# Mutating a minibinder against a DUF305 domain-containing protein

The target is a DUF305 domain-containing protein from Betaproteobacteria.

Target sequence: MAPMHKGTAGPHDMKASMMMGMDGMQKMPMSGDTDKDFAMMMKLHHQQALNMAELELANGKSAEMKAMARQIIAAQKKEIAQFDKWLAKQK

Starting binder, the first template: SARRIFLLRVDREATERILASGSPSEEAARRFIYDVIDEQPDLRKLFRAAAAESGEDPETIVEMVLEGLSWILAFLRRQARAAS

Predicted starting complex, target first:
Amino acid sequence: MAPMHKGTAGPHDMKASMMMGMDGMQKMPMSGDTDKDFAMMMKLHHQQALNMAELELANGKSAEMKAMARQIIAAQKKEIAQFDKWLAKQK
Amino acid sequence: SARRIFLLRVDREATERILASGSPSEEAARRFIYDVIDEQPDLRKLFRAAAAESGEDPETIVEMVLEGLSWILAFLRRQARAAS
């Protein structure tokens, strides 16, 4: 699915991005394994945070805020990779 | 924007506290959001900048954070039902 709100910045873009992430997470099937379900939910949450931070880089006007967005992106990608690595080891 | 960064920062910090607490309560989650803001001077500055930038009252900004955290509350509620 292509990212929504490409090239658009505003309050509705942020709320819409958050609501899309919440809908997907609420519909995600639960495996019944608490650790797997937690990792999957946290990964999805981090992916939504990346989308919001990328919007700041694309549409933000403040160099300071863009620098903070880059730091957030790096941290979230690292954590997503950690969750992916752990999930790959599970049956 | 200061608002965008504020939402991202507080969401992350509050998520960690809510998960550690295990509570699906909206009232507890709102308290965690205020605690995160009050404990960190840089977040207090971002909070004020976000409010000024958007023209929103502080409670509206906190409610936006809470809406972004509804997924964790739903997850905790599902876990509680599965355990009962």

All structures here are computed models of binder and target together, so every outcome is a prediction rather than a measurement.

## Glycine 68 to alanine

Gly68, in the binder's helix 4, only grazes target Met18, Met22 and His45. Mutation to alanine is predicted to be neutral, and the template is unchanged. The added methyl rests on target Met18, while binder Arg3 and Arg4 pick up target Met14 and Met52. There seems to be room for a methyl, but little reward.

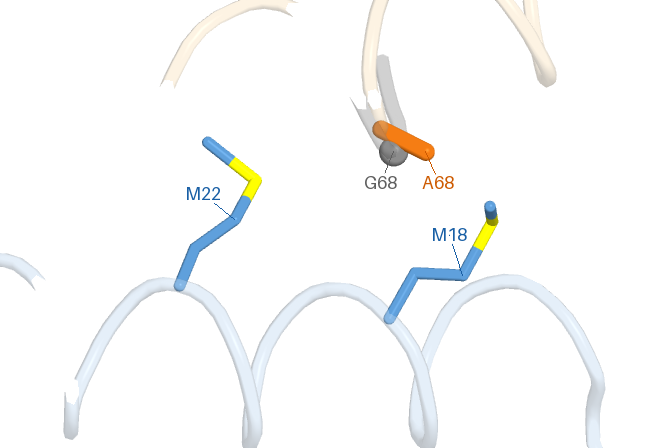
Glycine 68 to alanine, with the old side chain gray, the new one orange and target Met18 and Met22 blue. Only one of the repeated predictions is pictured each time, with dashes for its possible hydrogen bonds; some don't hold up in repeat predictions, and the text doesn't count them.

## Arginine 9 to methionine and aspartate 11 to asparagine

In binder helix 1, Arg9 lies against target Ile72, and Asp11 hydrogen-bonds to target His45. Together, the mutations are predicted to diminish binding sharply. The variant cannot be placed reliably, so its contacts are unknown. A neutral amide may partner histidine less well than a carboxylate, but either mutation could be responsible.

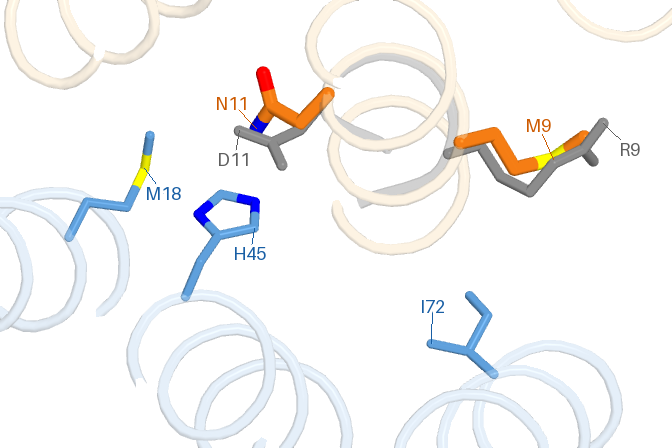
Arginine 9 to methionine and aspartate 11 to asparagine, overlaid on the template's pose near target Met18, His45 and Ile72.

## Arginine 78 to tyrosine

Binder Arg78, late in helix 4, leans on Met30 in a target loop. Tyrosine is expected to hurt badly. No dependable binding arrangement emerges to explain why, though a rigid, neutral ring may be a poor substitute for a flexible, charged chain beside this loop.

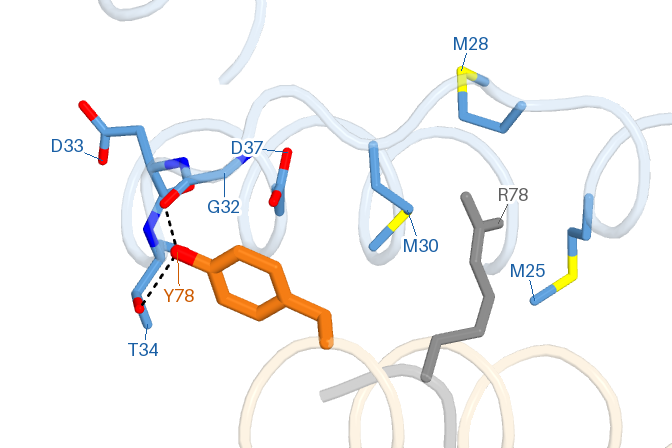
Arginine 78 to tyrosine, near target Met25, Met28, Met30 and Asp37.

## Tryptophan 71 to phenylalanine and arginine 78 to phenylalanine

Trp71, in binder helix 4, contacts target Met25, Met41 and Met42 and hydrogen-bonds to His45; binder Arg78 touches target Met30. This pair is predicted to destabilize the complex greatly. The new contacts are uncertain. Phenylalanine has no side-chain hydrogen-bond donor, but the tyrosine variant suggests that losing Arg78 could be enough.

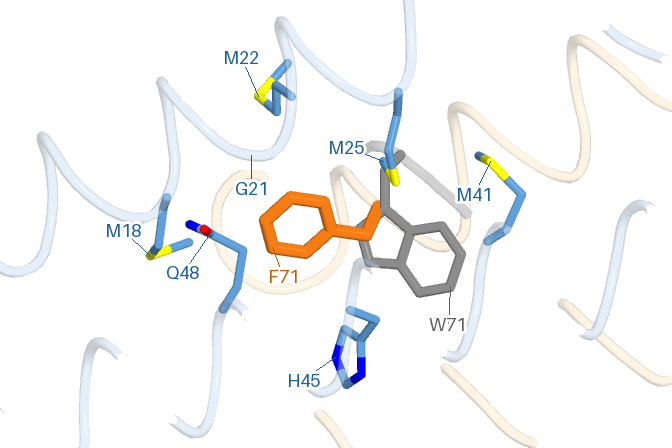
Tryptophan 71 to phenylalanine, among target Met22, Met25, Met41 and His45.

## Arginine 4 to lysine and serine 70 to glycine

Arg4, in binder helix 1, touches target Met14 and forms a salt bridge with Glu56, while binder Ser70 brushes target Met22. These mutations are predicted to be deleterious, and the binder's placement becomes unclear. Lysine keeps the charge with less reach, and glycine may loosen helix 4; either could contribute.

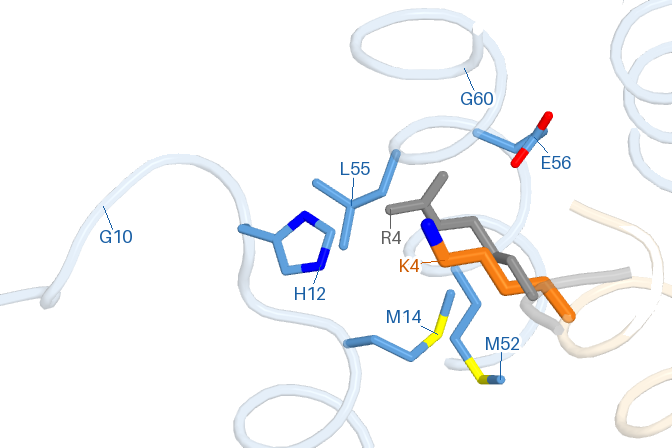
Arginine 4 to lysine, near target Met14, Met52, Leu55 and Glu56.

## Aspartate 11 to leucine and tryptophan 71 to valine

Binder Asp11 and Trp71 both hydrogen-bond to target His45, and the tryptophan also covers nearby methionines. Replacing both is expected to hurt severely. The model settles on no trustworthy arrangement. Neither new side chain can hydrogen-bond, and valine is probably too short to cover the same surface.

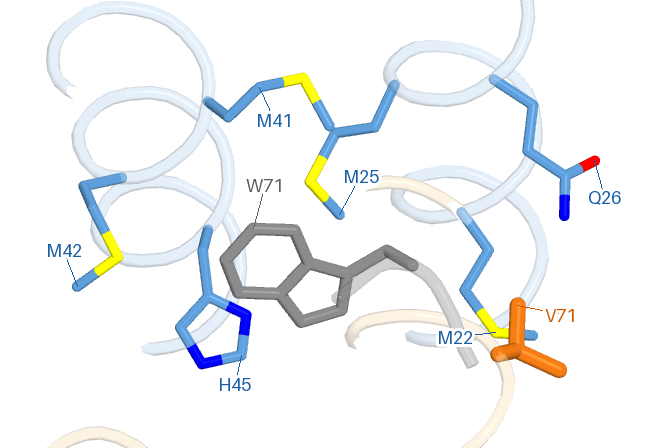
Tryptophan 71 to valine, overlaid on the template's pose near target Met25, Met41, Met42 and His45.

## Arginine 4 to histidine and arginine 78 to proline

Binder Arg4 meets target Met14 and Glu56, and binder Arg78 meets target Met30. The combination is predicted to diminish binding greatly, so the starting design remains the template. Without a reliable placement, only chemistry offers clues: mostly uncharged histidine would weaken a salt bridge, and proline tends to break helices.

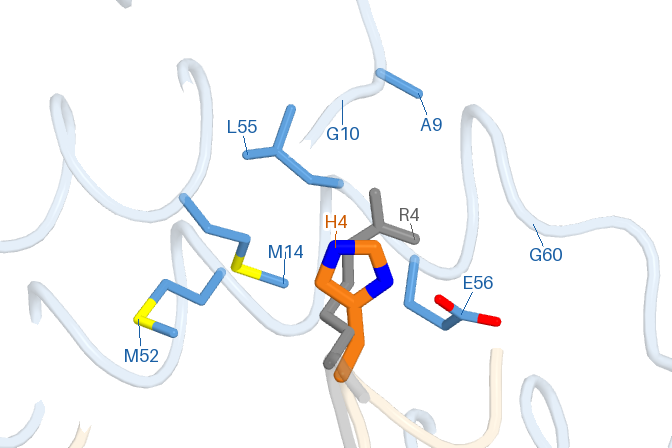
Arginine 4 to histidine, overlaid on the template's pose near target Met14, Leu55 and Glu56.

## Arginine 4 to isoleucine and tryptophan 71 to methionine

Binder Arg4 pairs with target Glu56 beside Met14, while binder Trp71 spans target Met25, Met41, Met42 and His45. These mutations are predicted to boost binding, and the variant becomes the template.

Binder Ile4 nestles against target Ala9, Met14, Met52, Leu55 and Glu56, and binder Met71 lies along target Gly21, Met25, Leu44 and His45. Elsewhere, binder Arg3 hydrogen-bonds to the target's Ala9 backbone, binder Leu7 and Glu56 reach target Met52 and Pro11 respectively, and binder Arg9 leaves target Ile72. Better hydrophobic fit plausibly outweighs the lost salt bridge and hydrogen bond, although neither mutation can be credited alone.

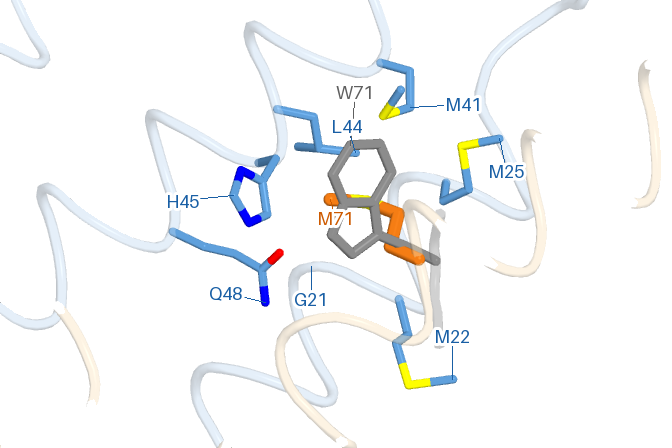
Tryptophan 71 to methionine, among target Gly21, Met25, Leu44 and His45.

## Leucine 7 to valine and glutamate 67 to methionine

Leu7, in binder helix 1, touches target Met14 and Met52; Glu67, in binder helix 4, scarcely reaches target Lys15 and Met18. The pair is predicted to stabilize the complex greatly, and both mutations enter the template.

Val7 keeps only target Met14, while Met67 settles against target Lys15 and Met18. The backbone of binder Gly68 gains a hydrogen bond to target Gln48, though binder Arg3 loses its bond to target Ala9 and binder Ile4 leaves target Met52. Methionine probably covers this largely nonpolar patch better than glutamate, but the smaller valine may also let the helices seat differently.

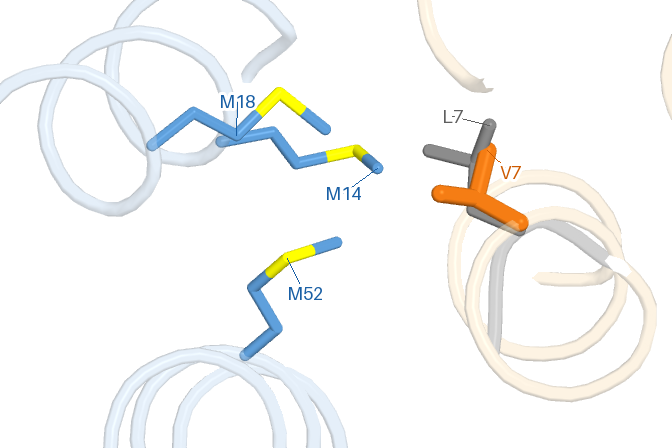
Leucine 7 to valine, beside target Met14, Met18 and Met52.

## Methionine 71 to leucine

Binder Met71 now contacts target Gly21, Met25, Leu44, His45 and Gln48. Leucine is predicted to be strongly deleterious. It reaches only target Met22 and Met25; binder Gly68 also loses its bond to target Gln48, and binder Phe75 leaves target Met25. Hydrophobicity alone seems insufficient, with methionine's long, unbranched chain reaching where leucine cannot.

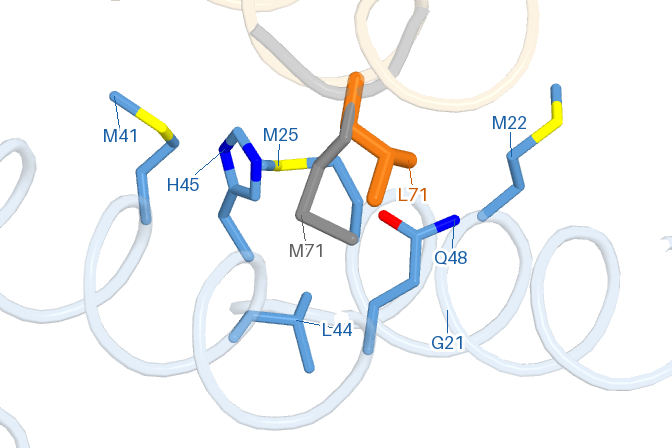
Methionine 71 to leucine, among target Met22, Met25, Leu44, His45 and Gln48.

## Aspartate 11 to glutamate and methionine 71 to tryptophan

Binder Asp11 hydrogen-bonds to target His45, which binder Met71 also touches. Lengthening the acid and restoring tryptophan is expected to hurt substantially. Both new residues hydrogen-bond to His45, and tryptophan recovers its original contacts, but binder Met64, Gly68 and Ile72 lose target Met14, Gln48 and Met41 respectively. The bulky ring may displace helix 4, though glutamate could share the blame.

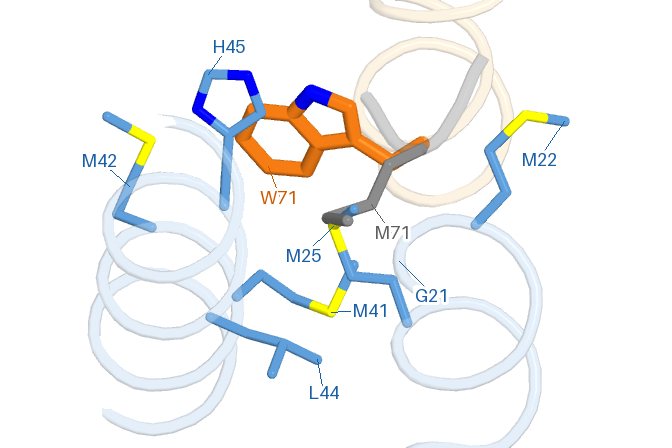
Methionine 71 to tryptophan, among target Met25, Met41, Met42 and His45.

## Arginine 12 to tyrosine and alanine 74 to threonine

Arg12, in binder helix 1, forms a salt bridge with target Glu79, and Ala74, in binder helix 4, touches target Met22. These mutations are predicted to diminish binding. Tyr12 finds no lasting partner, Thr74 shifts to target Met25, and binder Phe75 gains target Met28. The missing salt bridge is a likely cause, but it is not tested separately.

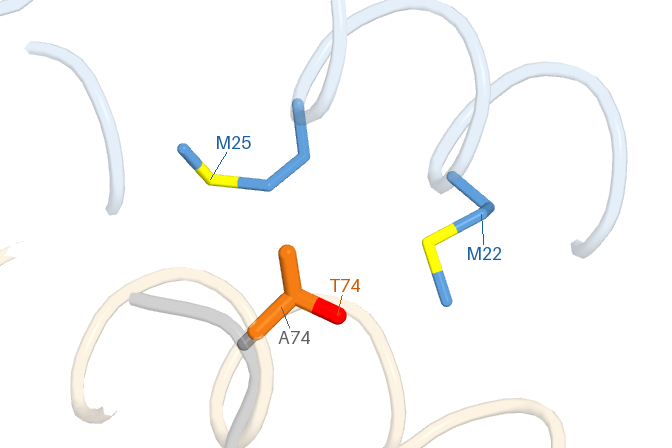
Alanine 74 to threonine, beside target Met22 and Met25.

## Isoleucine 72 to valine

Ile72, in binder helix 4, sits against target Met41 and His45. Trimming it to valine is predicted to be beneficial, and this variant becomes the template. Val72 keeps target His45 and gives up Met41. The contacts alone do not explain the gain; relief of crowding is one possibility.

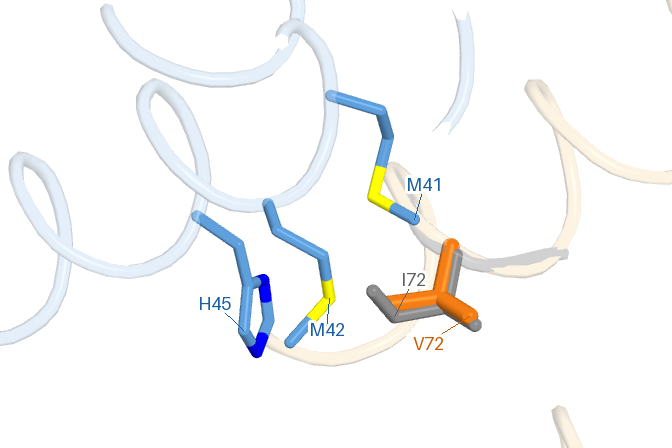
Isoleucine 72 to valine, beside target Met41, Met42 and His45.

## Phenylalanine 75 to tyrosine and arginine 78 to proline

Binder Phe75 sits among target Met25, Met30, Asp37, Phe38 and Met41. Binder Arg78 now touches target Met25 and Met30 and hydrogen-bonds to the backbones of Met25 and Met28. The pair is predicted to destabilize the complex severely.

Tyr75 trades target Met25 and Phe38 for Met28, and Pro78 makes no consistent contact. Binder Val7 gains target Met52, but the bond to target Gln48 disappears. Losing arginine's hold on the loop probably matters, and tyrosine's hydroxyl may also shift the ring.

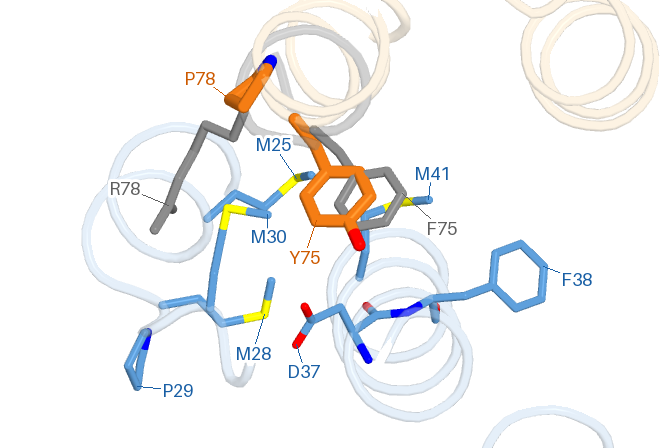
Phenylalanine 75 to tyrosine and arginine 78 to proline, near target Met25, Met28, Met30 and Phe38.

## Glycine 68 to asparagine

Binder Gly68 hydrogen-bonds through its backbone to target Gln48. Asparagine is expected to hurt. Asn68 still bonds to Gln48 and adds target Met18, while binder Val7 gains target Met52, so the contacts give no clear explanation. Since alanine is tolerated in the starting design, a larger, polar group may be costly to bury here.

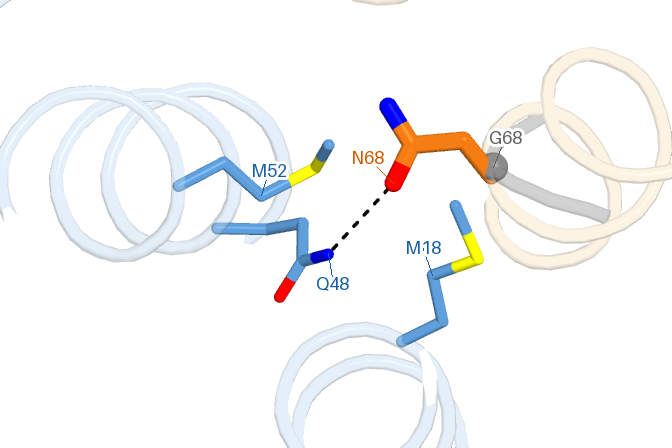
Glycine 68 to asparagine, beside target Met18, Gln48 and Met52.

## Phenylalanine 75 to valine

The ring of binder Phe75 reaches from target Met25 and Met30 to Asp37, Phe38 and Met41. Valine is predicted to diminish binding steeply. It retains those methionines but misses Asp37 and Phe38. Binder Met71 slips from target Leu44 and His45 toward Met22, and the bond to target Gln48 is lost, although binder Val7 and Val72 gain target Met52 and Met41. The ring probably both fills its pocket and positions helix 4.

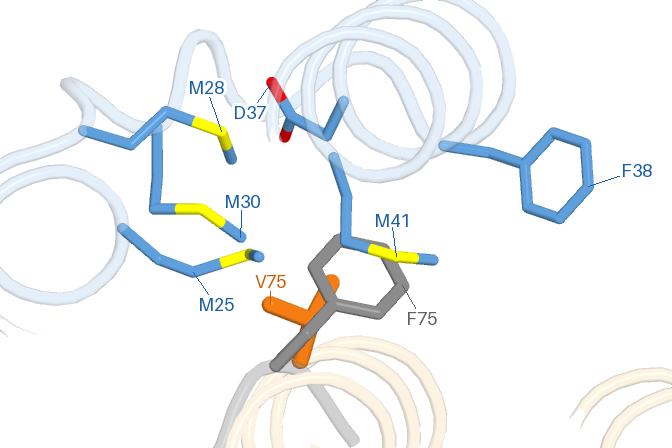
Phenylalanine 75 to valine, among target Met25, Met30, Asp37, Phe38 and Met41.

## What the target wants from a binder

The best design carries arginine 4 to isoleucine, leucine 7 to valine, glutamate 67 to methionine, tryptophan 71 to methionine and isoleucine 72 to valine. Together they are predicted to boost binding greatly over the start, with a confidently modeled interface.

Final binder: SARIIFVLRVDREATERILASGSPSEEAARRFIYDVIDEQPDLRKLFRAAAAESGEDPETIVEMVLMGLSMVLAFLRRQARAAS

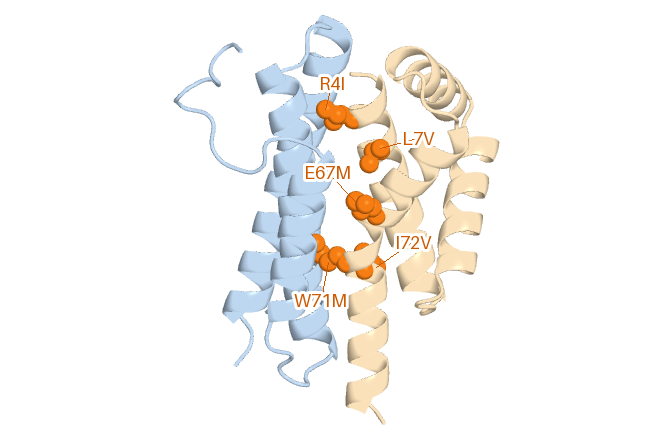
The final complex, with the target pale blue, the binder pale orange and side chains that differ from the start as orange spheres.

The predictions favor well-fitted hydrophobic side chains on binder helices 1 and 4, facing a methionine-rich surface. On helix 4, they favor flexible Met71 reaching target Leu44 and His45, aromatic Phe75 against target Phe38, compact Val72, and a small residue at 68. Binder Met67 near target Met18, and binder Ile4 and Val7 near target Met14, are favored as parts of paired mutations. Binder Ile5 and Leu8 add nonpolar contacts but are untested.

The favored polar contacts link binder Arg78 to the target backbone at Met25 and Met28, binder Asp11 to target His45, and binder Arg12 to target Glu79, though only Arg78 is mutated alone. The predictions argue against leucine at binder position 71, valine at 75, asparagine at 68 and tyrosine at 78, and, from paired mutations, against phenylalanine or proline at 78. Shape and reach appear to matter more than simply adding contacts.